# Shaping a minibinder for a Rhodococcus DUF6292 protein

An exposed strand edge offers backbone hydrogen bonds, but a partner that takes them up must also accommodate the neighboring side chains. On this DUF6292 domain-containing protein from Rhodococcus, those include hydrophobic residues along the strand, acids in the adjoining loop and a nearby arginine. The binder has 67 residues with which to meet this mixed chemistry. All structures here are predicted, and every judgment of binding is computed from them rather than measured.

Target sequence: MERPSGDEVMVRGFTRYIEQVAQELGIPEGKWAARDDGAWEAYVGIPELELYPGREVALVWTPDEGWALAVETGSGEDMILAGYLGSTRVPPPSAVRAFMDRLRHDGGALRTTPARGTREDALRAVADYGGVAGGVAAVE

Starting binder: QPVRRIGGRYVYIIKLEDGILRLFDSEGNVVFEKKVDEKEYKKYQEIAIDILEDYIKKERKKRRLLQ

The binder's first strand pairs with the target backbone at E77, M79 and L81, while its helix lies across target Y52, R55, V71 and I80. Substitutions always refer to the binder. Each candidate is compared with the baseline, the best design so far.

## 1. R4A, K15L and I49A

Together, R4A, K15L and I49A give a much poorer predicted binder. Loop residue 4 loses its salt bridge to target E65, and strand residue 15 gains only a glancing contact with target T112. On the helix, alanine 49 still meets target Y52 and R55 but no longer reaches V71 and I80. Lost charge pairing and lost hydrophobic contact could both contribute.

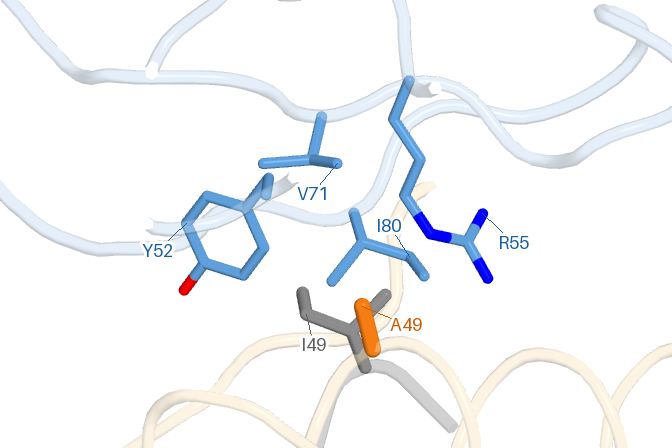
I49A beside target Y52, R55, V71 and I80, with the old side chain gray, the new one orange and target residues blue. In every panel, a dashed line is a polar contact in that particular model; some don't hold up in repeat predictions, and the text doesn't count them.

## 2. Y12M

Y12M is predicted to weaken binding. This strand position keeps its backbone hydrogen bonds to target M79 and L81, but methionine does not rest against target D78 as tyrosine does. The ring apparently adds something that strand pairing alone cannot supply.

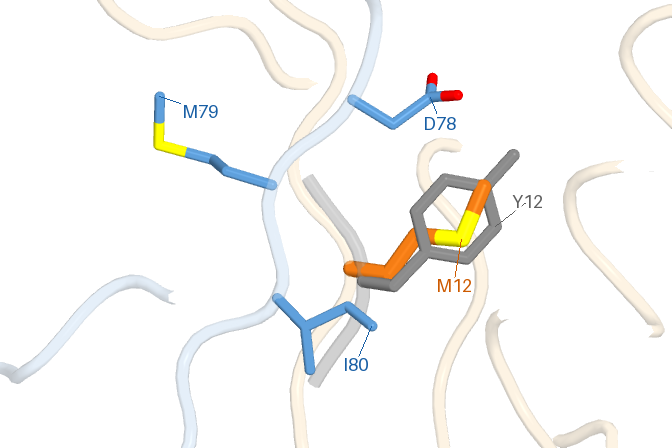
Y12M with target D78, M79 and I80.

## 3. Y12V, L16V and L52Y

The combination Y12V, L16V and L52Y brings a large predicted loss. The binder cannot be placed reliably, so its new contacts are unknown. In the baseline, Y12 lies against target D78, strand residue L16 grazes target T112, and helix residue L52 covers target I80. Removing the ring at 12 or crowding position 52 might be responsible.

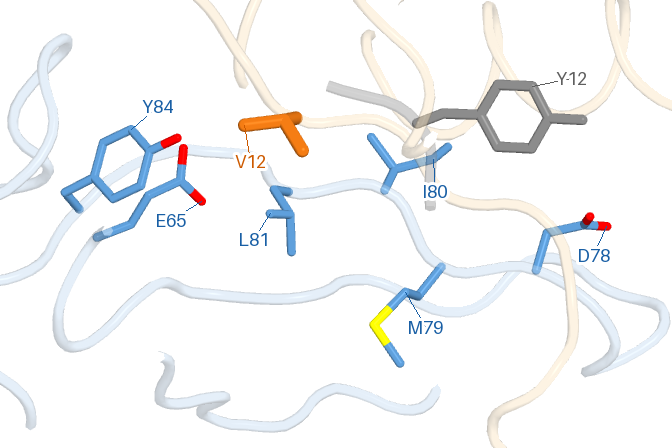
Y12V laid onto the baseline pose, near target D78, M79, I80 and L81.

## 4. Y12I, E46H and D50E

With Y12I, E46H and D50E, the modelled interface deteriorates sharply, and again no dependable arrangement emerges. On the baseline helix, E46 skims target L51 and D50 forms a salt bridge with target R55. Replacement of Y12 is common to this loss and the previous two, which makes it a suspect without clearing the helix substitutions.

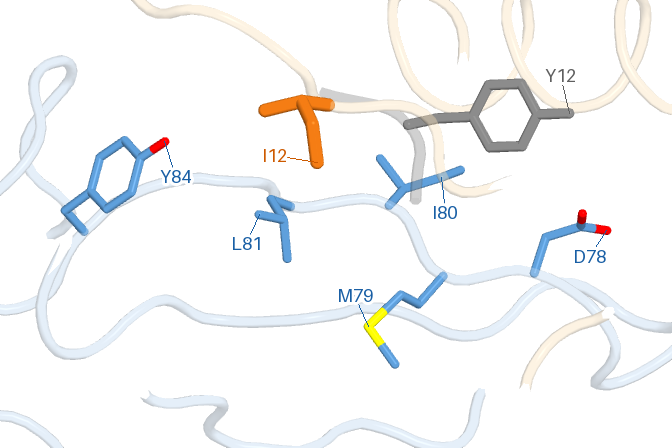
Y12I superimposed on the baseline pose, with target D78, M79, I80, L81 and Y84.

## 5. R60Q

R60Q makes a better predicted binder and becomes the baseline. This helix position exchanges salt bridges to target E77 and D78 for hydrogen bonds to target S75 and D78. Meanwhile, binder R63 pairs with target E77, and binder E17 engages target T112. An amide can both donate and accept hydrogen bonds, which may suit this loop while a neighboring arginine supplies the charge.

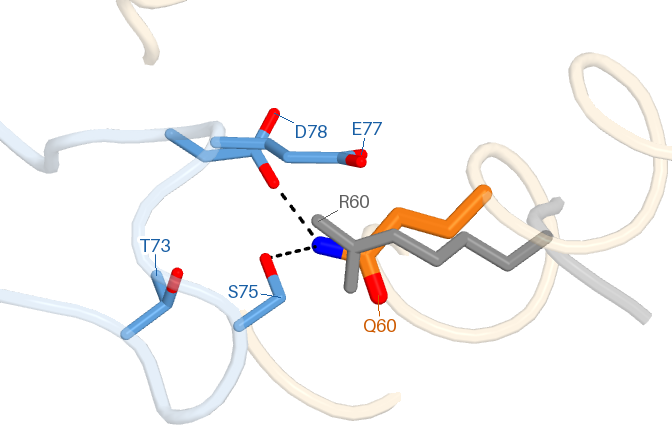
R60Q among target T73, S75, E77 and D78.

## 6. Q45R

Q45R, also on the helix, is predicted to strengthen binding and is carried forward. Arginine keeps the contact with target L51 but gives up a hydrogen bond to target Y52. Elsewhere, binder R9 gains a hydrogen bond to the backbone of target D78, while binder R64 loses its salt bridge to target E77. These exchanges do not clearly explain the gain.

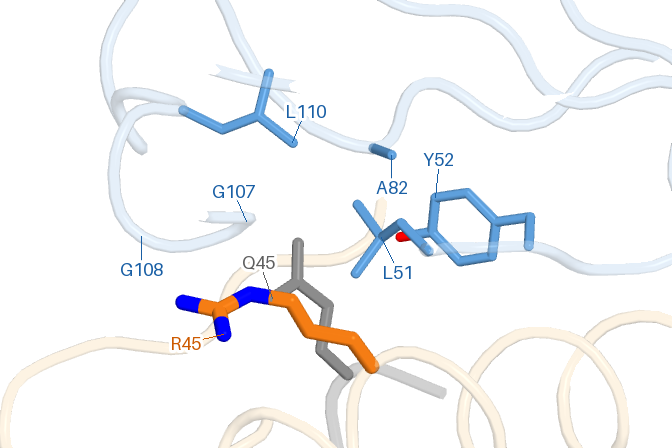
Q45R with target L51, Y52, A82 and G107.

## 7. L16F

L16F produces a predicted loss and is dropped. Leucine and phenylalanine both make only marginal contact with target T112 from this strand position, so the local contacts leave the result unexplained.

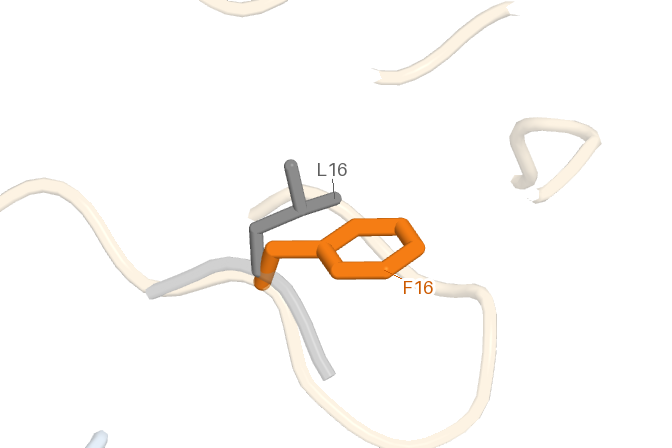
L16F, with no target residue close enough to be drawn.

## 8. D25N

D25N leaves predicted binding essentially unchanged, and the baseline keeps aspartate. Neither side chain makes lasting contact with the target from this loop, which probably explains why removing the charge matters so little.

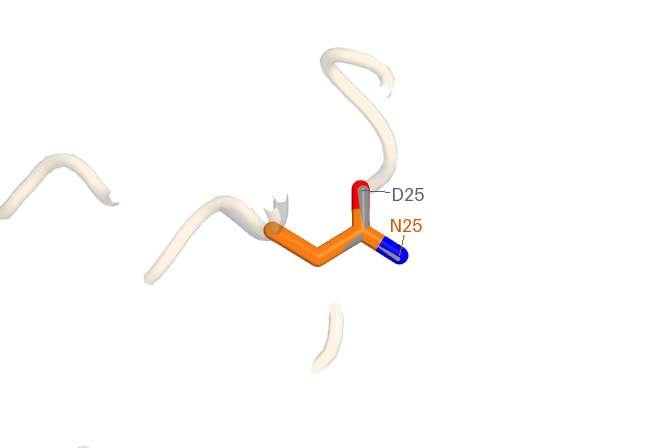
D25N, with no target residue within drawing range.

## 9. Y10P, K42P and I56A

The modelled interface improves with Y10P, K42P and I56A, and all three enter the baseline. At the start of the strand, proline 10 lacks an amide hydrogen and loses the backbone bond to target E77, but keeps the pairing with M79 and settles against D78. In the helix, position 42 remains out of contact, while alanine 56 leaves target I80 and only brushes T73 and D78.

Binder I6 now reaches target V60 and L81, and binder Y12 reaches target I80. A closer hydrophobic fit may underlie the gain, although no single substitution can take the credit.

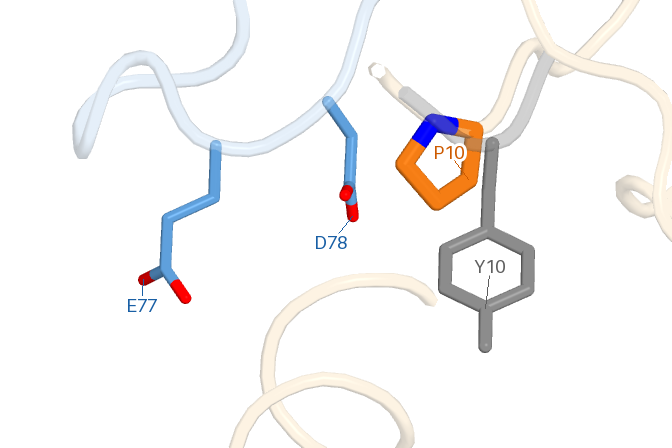
Y10P next to target E77 and D78.

## 10. R9N, Y12W and R63H

R9N, Y12W and R63H are together predicted to weaken binding greatly. Tryptophan preserves the tyrosine's contacts and adds a hydrogen bond to target D78. However, loop residue 9 loses its salt bridge to target E72 and its hydrogen bond to the G76 backbone, and helix residue 63 loses its salt bridge to target D78. Withdrawing positive charge from this acidic surface is a plausible cause, though tryptophan is untested alone.

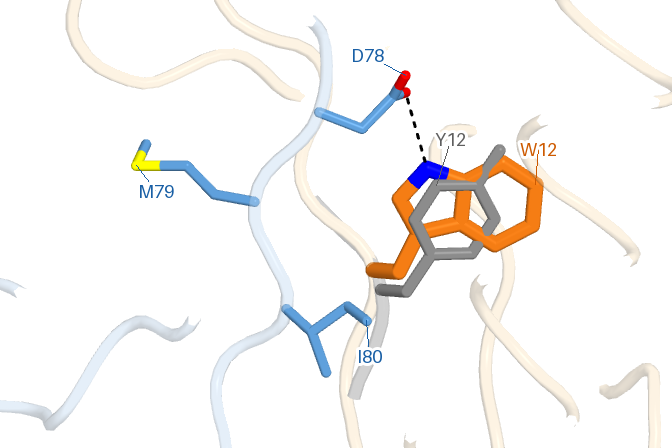
Y12W alongside target D78, M79 and I80.

## 11. I49M

I49M alone yields a far poorer predicted binder. Methionine still contacts target Y52, V71 and I80, but not R55. Farther away, binder G7 loses its backbone hydrogen bond to target E41, and binder I14 parts from target A82. Since both side chains are hydrophobic and similar in size, isoleucine's branched shape probably matters.

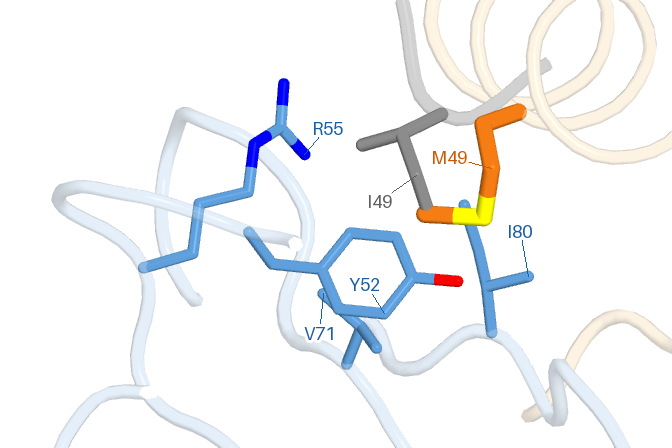
I49M among target Y52, R55, V71 and I80.

## 12. P10R, E17V and R63Y

Combining P10R, E17V and R63Y results in a predicted loss. Arginine 10 gains a salt bridge to target D78 as position 63 loses its own. On the strand, valine 17 still touches target T112 but cannot replace glutamate's hydrogen bond. Binder I6 also slips away from target V60 and L81. The new charge pair seems insufficient to offset these changes.

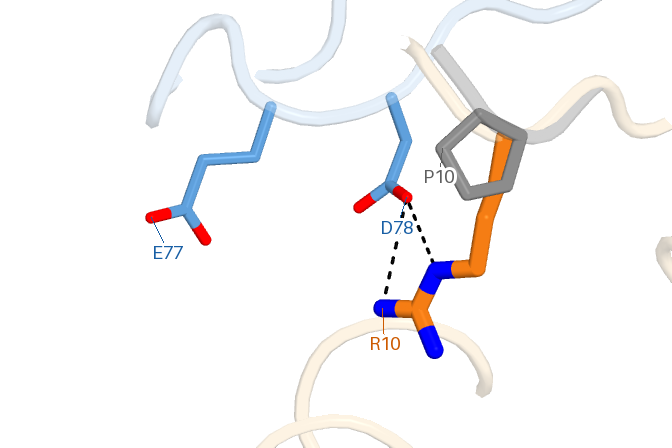
P10R with target E77 and D78.

## 13. R4H, P10Y and I13V

The candidate carrying R4H, P10Y and I13V is about level with the baseline in predicted binding and is not adopted. Histidine 4 holds target E65 through a hydrogen bond instead of a salt bridge. Tyrosine 10 restores backbone pairing with target E77, while the shorter valine 13 scarcely reaches target L81. These effects may be small or may cancel, but proline 10 appears dispensable in this combination.

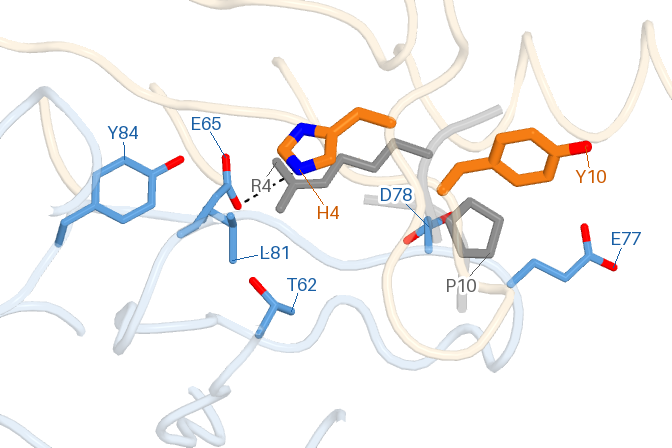
P10Y and R4H with target T62, E65, E77 and D78.

## 14. R9A

R9A causes a large predicted loss. Alanine gives up the salt bridge to target E72 and the hydrogen bond to the G76 backbone, and retains little contact with target E77 and M79. Arginine seems useful for both its charged tip and its long stem. This isolated substitution also supports the suspicion that R9N contributes to the outcome of candidate 10.

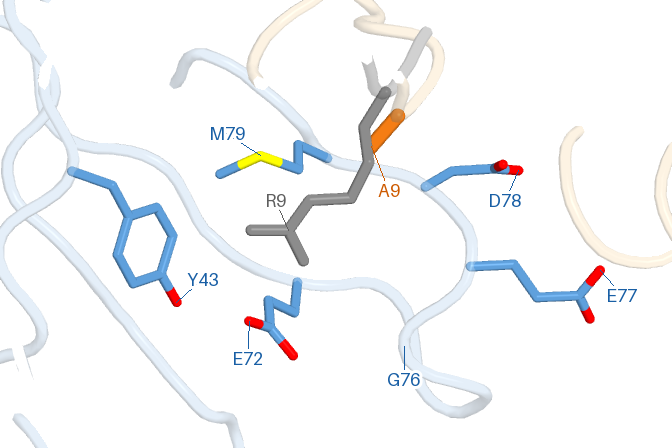
R9A near target E72, G76, E77 and M79.

## 15. L16F

On the present baseline, L16F makes no appreciable difference to predicted binding and is not kept. Both residues again only graze target T112. The contrast with candidate 7 may reflect the changed background or variation between predictions; neither case favors the ring.

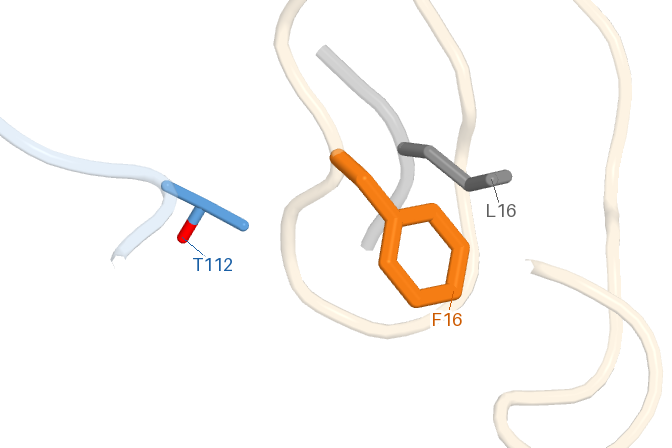
L16F beside target T112.

## 16. Q60N

With Q60N, the modelled interface is neither better nor worse overall, so glutamine stays. The shorter amide retains a hydrogen bond to target D78 but loses contact with target S75 and E77, suggesting that those interactions are not essential.

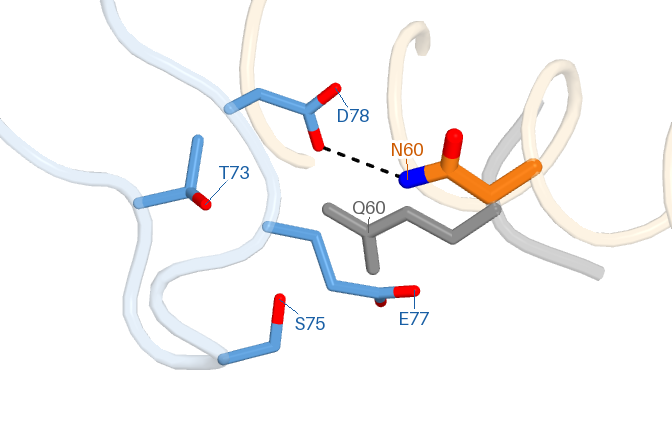
Q60N with target T73, S75, E77 and D78.

## What the target wants from a binder

The best design is candidate 9, which carries Y10P, K42P, Q45R, I56A and R60Q. It is a far better predicted binder than the starting design, and its interface is modelled with confidence.

Final binder: QPVRRIGGRPVYIIKLEDGILRLFDSEGNVVFEKKVDEKEYPKYREIAIDILEDYAKKEQKKRRLLQ

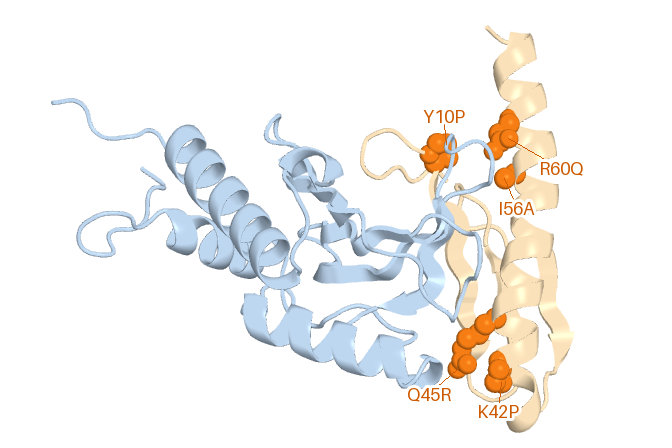
The final complex, with the target pale blue, the binder pale orange and side chains that differ from the start as orange spheres.

The predictions favor a binder strand whose positions 10, 12 and 14 pair with the backbone of target M79 and L81. Hydrophobic side chains surround this pairing: binder I6, V11 and I13 cover target L81, while binder I14 and L52 cover target I80. Single substitutions give the clearest support to arginine at 9, reaching target E72; tyrosine at 12, lying against target D78; and isoleucine at 49, fitted among target Y52, R55, V71 and I80.

Around this core, the favored design matches charges, with binder R4 facing target E65, binder D50 and E53 facing target R55, and binder R63 and R64 facing target D78 and E77. Yet position 60 does better in the models with a neutral amide, and arginine is preferred at 45 for unclear reasons.

The predictions argue against shortening R9, replacing Y12 with a nonaromatic residue or reshaping I49. They show no benefit from adding a ring at 16 or neutralizing position 25.